The target is a DUF4402 domain-containing protein from Gammaproteobacteria, and the sequence shown may be one domain of it. The site is a surface of strands with neighbouring loops and short helices, which an 87-residue minibinder covers mainly with two helices and the loop between them.

Target sequence: MLSKKNILGAAMTAVMMSAAGAAYAGPAVTITFKNLGNETATYKPITNNEISTNAIASPKPALQVEALATSSYRVQNLISPDANAAVARYTIGGKTCVFSTTFINTIVPGSALTGKILKSPKWTKNAEASGGAVCNATITSQNFSTYAWSVEFTMK

Starting binder: MKKLISLENAKEVLEELYKQFIVFMGEDGSGDRNFPEKRLNMKIIIENLEELIEDVEDYLENGDPSEAEDMEKVLKEAKRILKILKS

Predicted starting complex, target first:
Amino acid sequence: MLSKKNILGAAMTAVMMSAAGAAYAGPAVTITFKNLGNETATYKPITNNEISTNAIASPKPALQVEALATSSYRVQNLISPDANAAVARYTIGGKTCVFSTTFINTIVPGSALTGKILKSPKWTKNAEASGGAVCNATITSQNFSTYAWSVEFTMK
Amino acid sequence: MKKLISLENAKEVLEELYKQFIVFMGEDGSGDRNFPEKRLNMKIIIENLEELIEDVEDYLENGDPSEAEDMEKVLKEAKRILKILKS
């Protein structure tokens, strides 16, 4: 198992200076949740991926989002500069939305045989509705230099 | 002369793919596989791992025996992660 051996922790820790460790961090996603309904939405992490997102989100997602209100937060892992993910769950009564957004920097086929490994960025988004919810996810910006991005999640 | 992956690049690719795997699946692979975007990202990691495995196997057949032990370690770990992702 390579998990501990592949973390160059001491060197990565030394580079994680006052600039919030941007040299080792994955690209950040800024999430804006908008409650388009007429009842309060509850933020409710359940799955391992949702709990992990909540653990690193800053500020923490608001537990309750009133009708027509918004909640914004930023998610950025400190594990890989070439990947990031966020998964968020909201309920309004019996309605549930599970939103996700990801980034991965794909290794360009064949590039590892040269002296230079080339990468190609890819962003995704998704919204899964249940219980009669109307859920939408939209990527609203992408930075092709830093790979940071913004996403809007809406529910009613 | 056939191009062969260097040990340095094989290790770098493996380390990167392992970190990507941790981001999406957790260190033990227990992440939720049910979201279509996660399945797409897992497919990307799988394809990159399959290419790495091919490149390392080509090295083991055609490359310098002095690096074979280290390349075998890369191969073993790449196959382990691949098996988890395909399970």

All structures and outcomes here are computed, not measured. Each round makes substitutions in the incumbent, the best design so far, and is compared with it. Residues belong to the binder unless identified as the target's.

## Round 1

Q: In which direction does Val13Tyr/Asp32Gln/Asn48Phe shift affinity?

A: Sharply downward, by prediction. Tyr13 loses valine's contact with target Ile107, Gln32 loses a backbone hydrogen bond to target Asn49, and Phe48 trades a hydrogen bond to the target's Ile107 backbone for packing. The binder shifts, perhaps to accommodate the two rings, though no single substitution can be blamed.

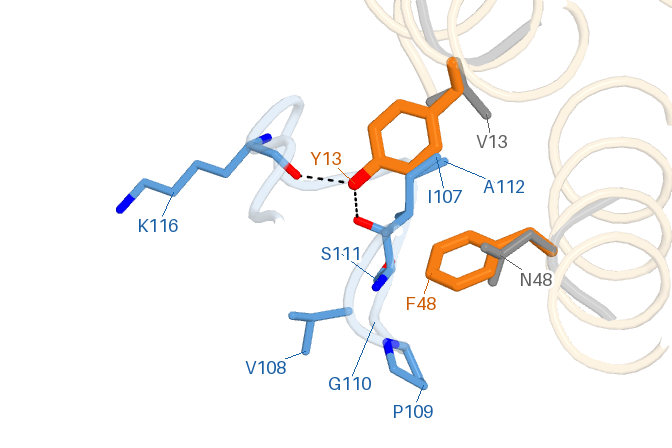
Val13Tyr and Asn48Phe near target Ile107, Pro109 and Ala112, with the old binder laid onto the new pose, old side chains gray, new ones orange and target residues blue. Throughout, dashed lines are the polar contacts of just the one model drawn; a bond that most other predictions lack is treated as absent in the text.

## Round 2

Q: What happens to binding when the binder carries Lys19Ile?

A: Predicted binding deteriorates. In helix 1, Lys19 lies against target Ile79 and Ser80, whereas isoleucine keeps only the serine contact. The shorter, branched side chain may lack the reach to cover this loop.

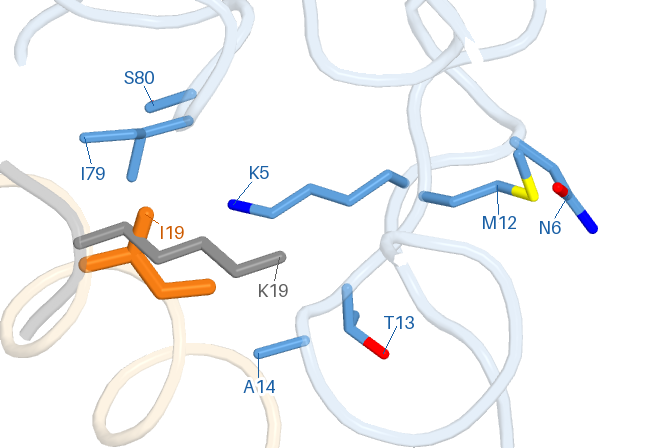
Lys19Ile beside target Ile79 and Ser80.

## Round 3

Q: Does Lys19Asn give stronger binding than the incumbent's?

A: No, modelled binding roughly matches it. Asparagine retains both target Ile79 and Ser80, suggesting that contact matters more here than positive charge. Glu16 loses its salt bridge to target Lys119 without evident cost.

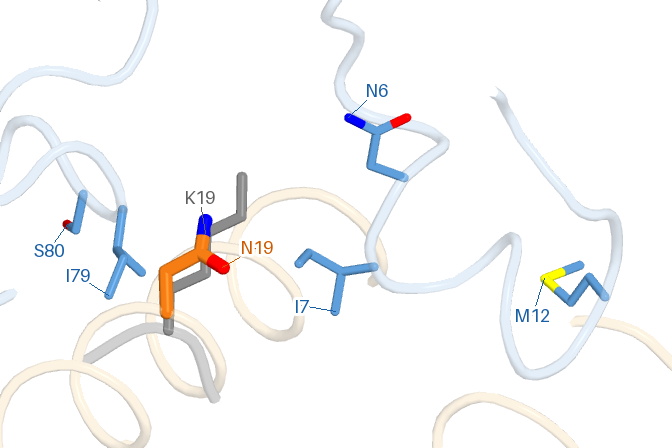
Lys19Asn beside target Ile79 and Ser80.

## Round 4

Q: What does Glu27Leu/Lys38Ala/Asn41Ile do to affinity?

A: Nothing meaningful; computed affinity holds steady. Leu27, in the loop, only grazes the target. In helix 2, Ala38 and Ile41 give up hydrogen bonds to target Asn49 and Thr102 respectively, while Ile41 still meets target Ile104. Those bonds may be dispensable, or their loss offset.

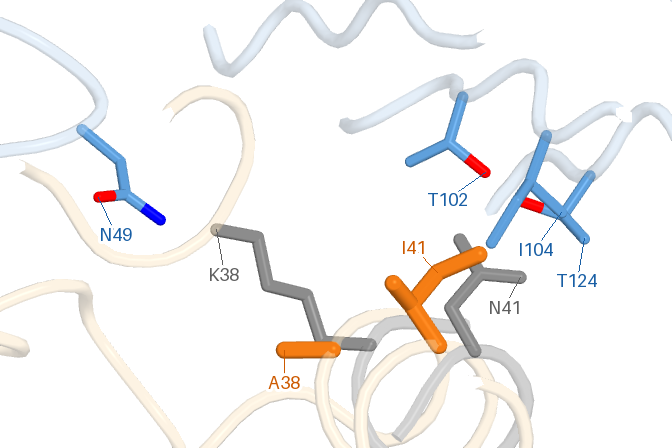
Asn41Ile and Lys38Ala with target Asn49, Thr102 and Ile104.

## Round 5

Q: Does the binder bind better with Asn9Gly/Tyr18Phe/Ser30Asp?

A: No, it is predicted to bind worse. Gly9 loses asparagine's hydrogen bonds to the target backbone at Ala112 and Thr114, and glycine may also loosen helix 1. That plausibly outweighs Phe18's new packing against target Leu8 and Met12 and Asp30's hydrogen bonds to target Asn48.

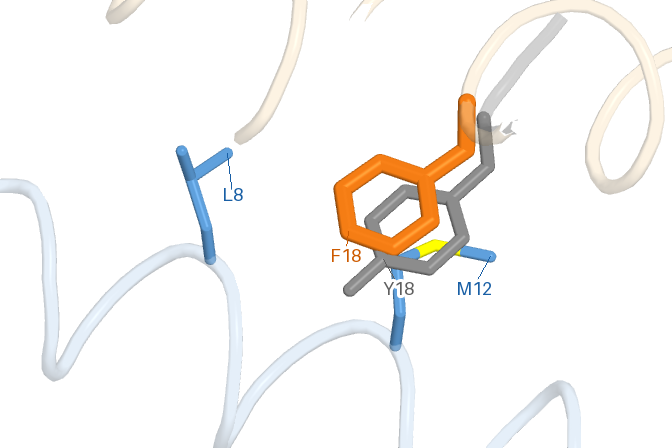
Tyr18Phe near target Leu8 and Met12, with the old binder laid onto the new pose.

## Round 6

Q: Which way does Lys19His/Ile44Tyr/Asn48Phe move affinity?

A: Predicted affinity drops steeply. The binder adopts a different pose: His19 has no lasting contact, Tyr44 leaves target Ile104, Thr106 and Lys122, and Phe48 again forfeits the bond to target Ile107. Aromatic bulk may fit this face of helix 2 poorly.

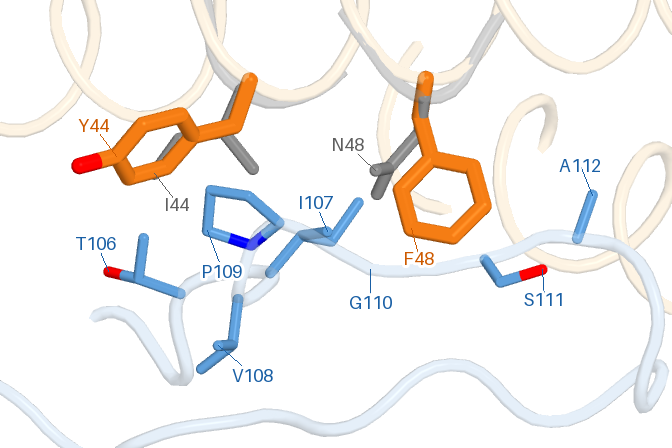
Asn48Phe and Ile44Tyr near target Ile107 and Pro109, with the old binder laid onto the new pose.

## Round 7

Q: What happens to binding with Glu15Thr/Phe35Leu/Asn41Ser?

A: It is expected to stay level. Thr15 picks up target Met16, while Leu35 loses phenylalanine's contact with target Val87. Ser41 no longer reaches target Ile104, but this small polar residue preserves the hydrogen bond to target Thr102.

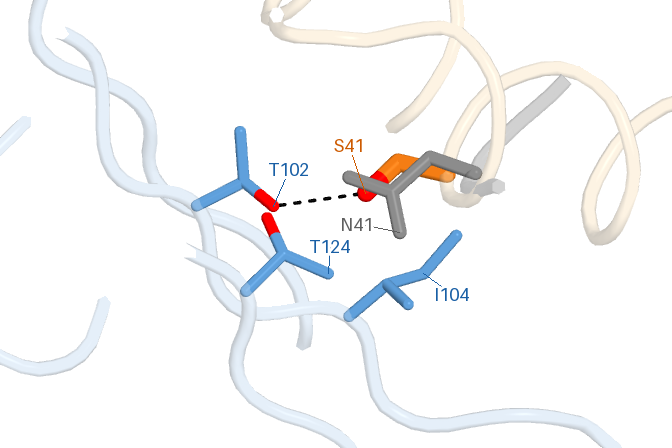
Asn41Ser with target Thr102, Ile104 and Thr124.

## Round 8

Q: Does Glu16Ile/Ile22Val/Phe35Asn bring stronger binding than the incumbent's?

A: Yes, predicted binding is far stronger, and all three substitutions carry forward. Glu16 forms a salt bridge with target Lys119 but sits close to the target's negatively charged Asp82. Ile16 gives up the bridge and still rests against target Asp82 and Ile107, plausibly relieving repulsion, while Gln20 gains a hydrogen bond to that aspartate's backbone. Val22 keeps target Ile79, and Asn35 exchanges packing against target Val87 for a hydrogen bond to target Ser100. The credit cannot be divided among the three.

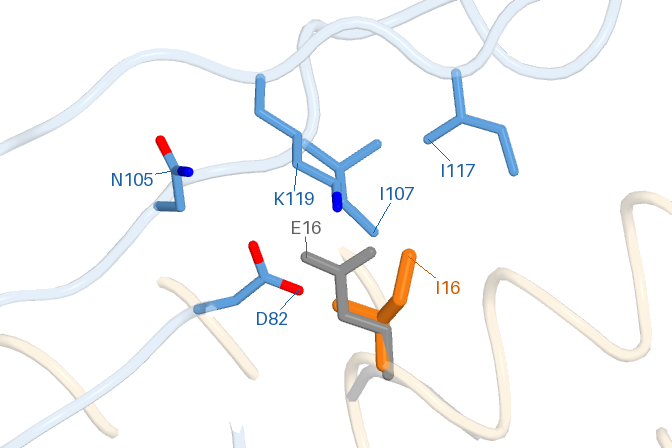
Glu16Ile among target Asp82, Ile107 and Lys119.

## Round 9

Q: What does Lys19Met do to affinity?

A: Little; modelled affinity is about unchanged. Long, flexible methionine keeps target Ile79 while swapping target Ser80 for Ile7. Together with rounds 2 and 3, this suggests that target Ile79 is the more important partner.

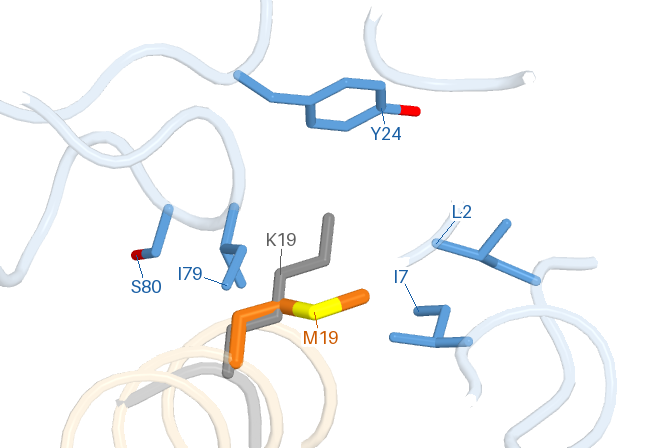
Lys19Met with target Ile7, Ile79 and Ser80.

## Round 10

Q: Is binding better with Glu37Asn/Asn41His/Glu51Ser?

A: No, it is computed to be worse. Asn37 hydrogen-bonds to target Ser100 and Thr124 but loses glutamate's packing against target Lys125 and Asn126. His41 retains the bond to target Thr102, while Ser51 lets go of target Pro109 and Gly110. Shortening the two glutamates may weaken the hold of helix 2.

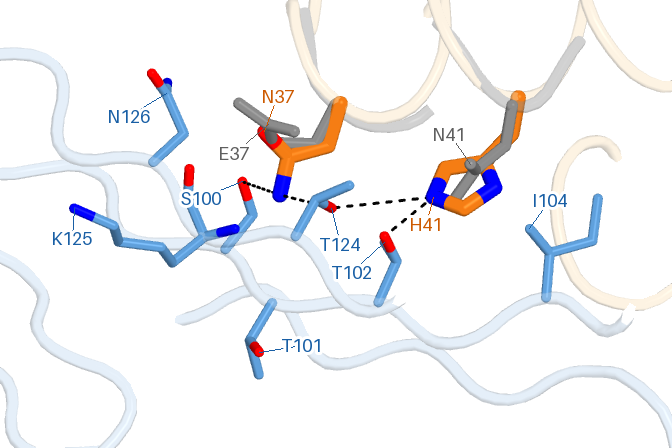
Glu37Asn and Asn41His with target Ser100, Thr102 and Thr124.

## Round 11

Q: In which direction does Lys19Leu/Gln20Arg/Gly31Thr shift affinity?

A: Far downward, in the prediction. Arg20 forms a salt bridge with target Asp82, but loses glutamine's bond to that residue's backbone and brings positive charge near target Lys119. Leu19 only brushes target Ile79 and Ser80, while Thr31 settles against target Asn49. The losses in helix 1 plausibly outweigh the new contacts.

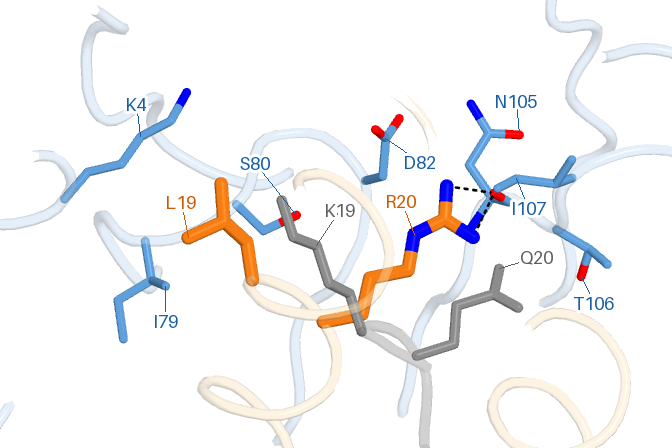
Gln20Arg and Lys19Leu with target Ile79, Asp82 and Asn105.

## Round 12

Q: What happens to binding when the binder carries Lys38Ile?

A: Predicted binding improves, and Ile38 joins the incumbent. It loses lysine's hydrogen bond to target Asn49 but stays packed against that residue. Phe24 gains a backbone hydrogen bond to target Asn49, and Ser30 bonds to target Asn48. A compact, uncharged side chain may let the neighbouring loop seat better. Alanine brings no net gain in round 4, but it lacks this packing and comes with other substitutions.

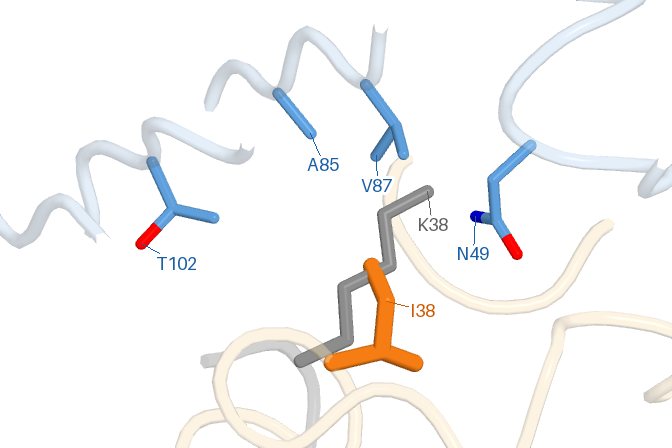
Lys38Ile with target Asn49, Ala85 and Val87.

## Round 13

Q: Does Asn9Phe/Pro36His/Ile44Met give stronger binding than the incumbent's?

A: No, computed binding is about equal. Phe9 replaces a hydrogen bond to the target's Ala112 backbone with broad packing, including against target Ser111, Gly115 and Lys116, which may compensate as glycine cannot. His36 stays peripheral, and Met44 keeps target Ile104 and Thr106 but loses target Lys122.

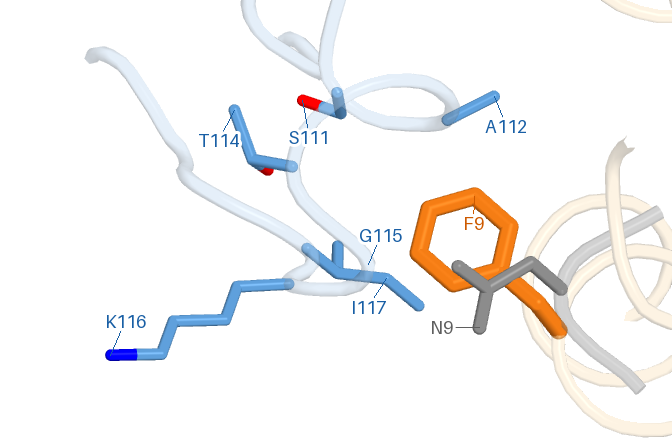
Asn9Phe with target Ala112, Gly115 and Ile117.

## Round 14

Q: What does Leu40Ser do to affinity?

A: Predicted affinity holds steady. In the incumbent, Leu40 only skims target Lys122 and Thr124, so a small polar replacement probably has little to lose.

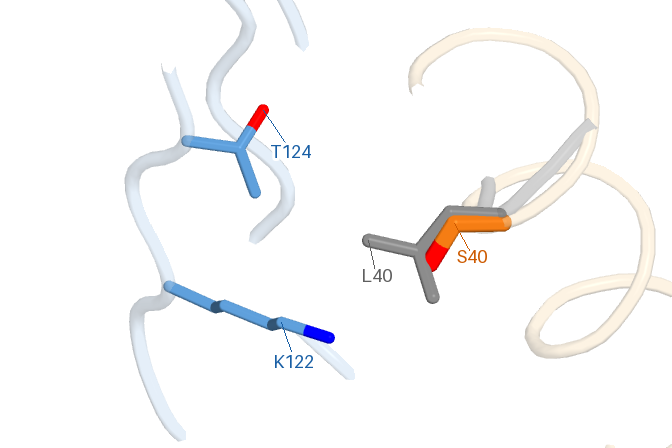
Leu40Ser near target Lys122 and Thr124.

## Round 15

Q: Does the binder bind better with Gln20Tyr/Asn35Gln/Asn41Tyr?

A: No, modelled binding is far worse. Tyr20 keeps the hydrogen bond to the target backbone at Asn105 but loses the one at Asp82. Gln35 and Tyr41 preserve bonds to target Ser100 and Thr102. Ile16 parts from target Asp82, and Ile44 from target Ile104 and Lys122, suggesting that the rings disturb their neighbours' packing.

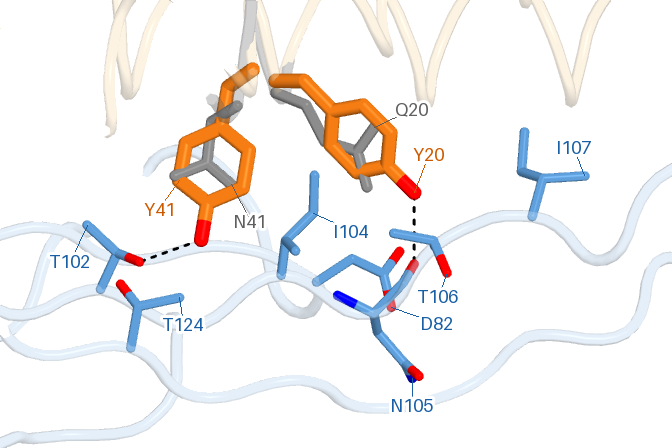
Gln20Tyr and Asn41Tyr with target Asp82, Thr102, Ile104 and Asn105.

## What the predictions favor

The best design overall carries Glu16Ile/Ile22Val/Phe35Asn/Lys38Ile. It ranks far above the start, with a confidently predicted interface.

Final binder: MKKLISLENAKEVLEILYKQFVVFMGEDGSGDRNNPEIRLNMKIIIENLEELIEDVEDYLENGDPSEAEDMEKVLKEAKRILKILKS

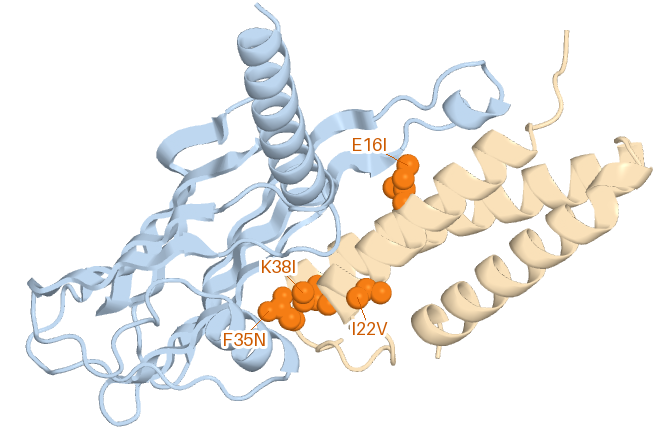
The whole final complex, with the target pale blue, the binder pale orange and side chains that differ from the start as orange spheres.

The predictions favor a hydrophobic face on helix 1: Val13, Ile16 and Leu17 around target Ile107, Val22 and Val23 against target Ile79, and Phe24 against target Ala85 and Ile104. Within that face, Gln20 bonds to the target backbone at both Asp82 and Asn105. Position 19 accepts lysine, asparagine or methionine, all of which reach target Ile79, and position 9 appears to need a side chain that bonds or packs.

In the loop and helix 2, the favored combination is polar Asn35 at target Ser100, nonpolar Ile38 at target Asn49, isoleucine or methionine at position 44, Asn48 at the target's Ile107 backbone, and long glutamates at positions 37 and 51. Positions 40 and 41 tolerate smaller side chains.

The predictions disfavor isoleucine at position 19. Judging only from combined substitutions, they also argue against glycine at 9, negative charge at 16, arginine or tyrosine at 20, and aromatic rings at 13, 44 and 48.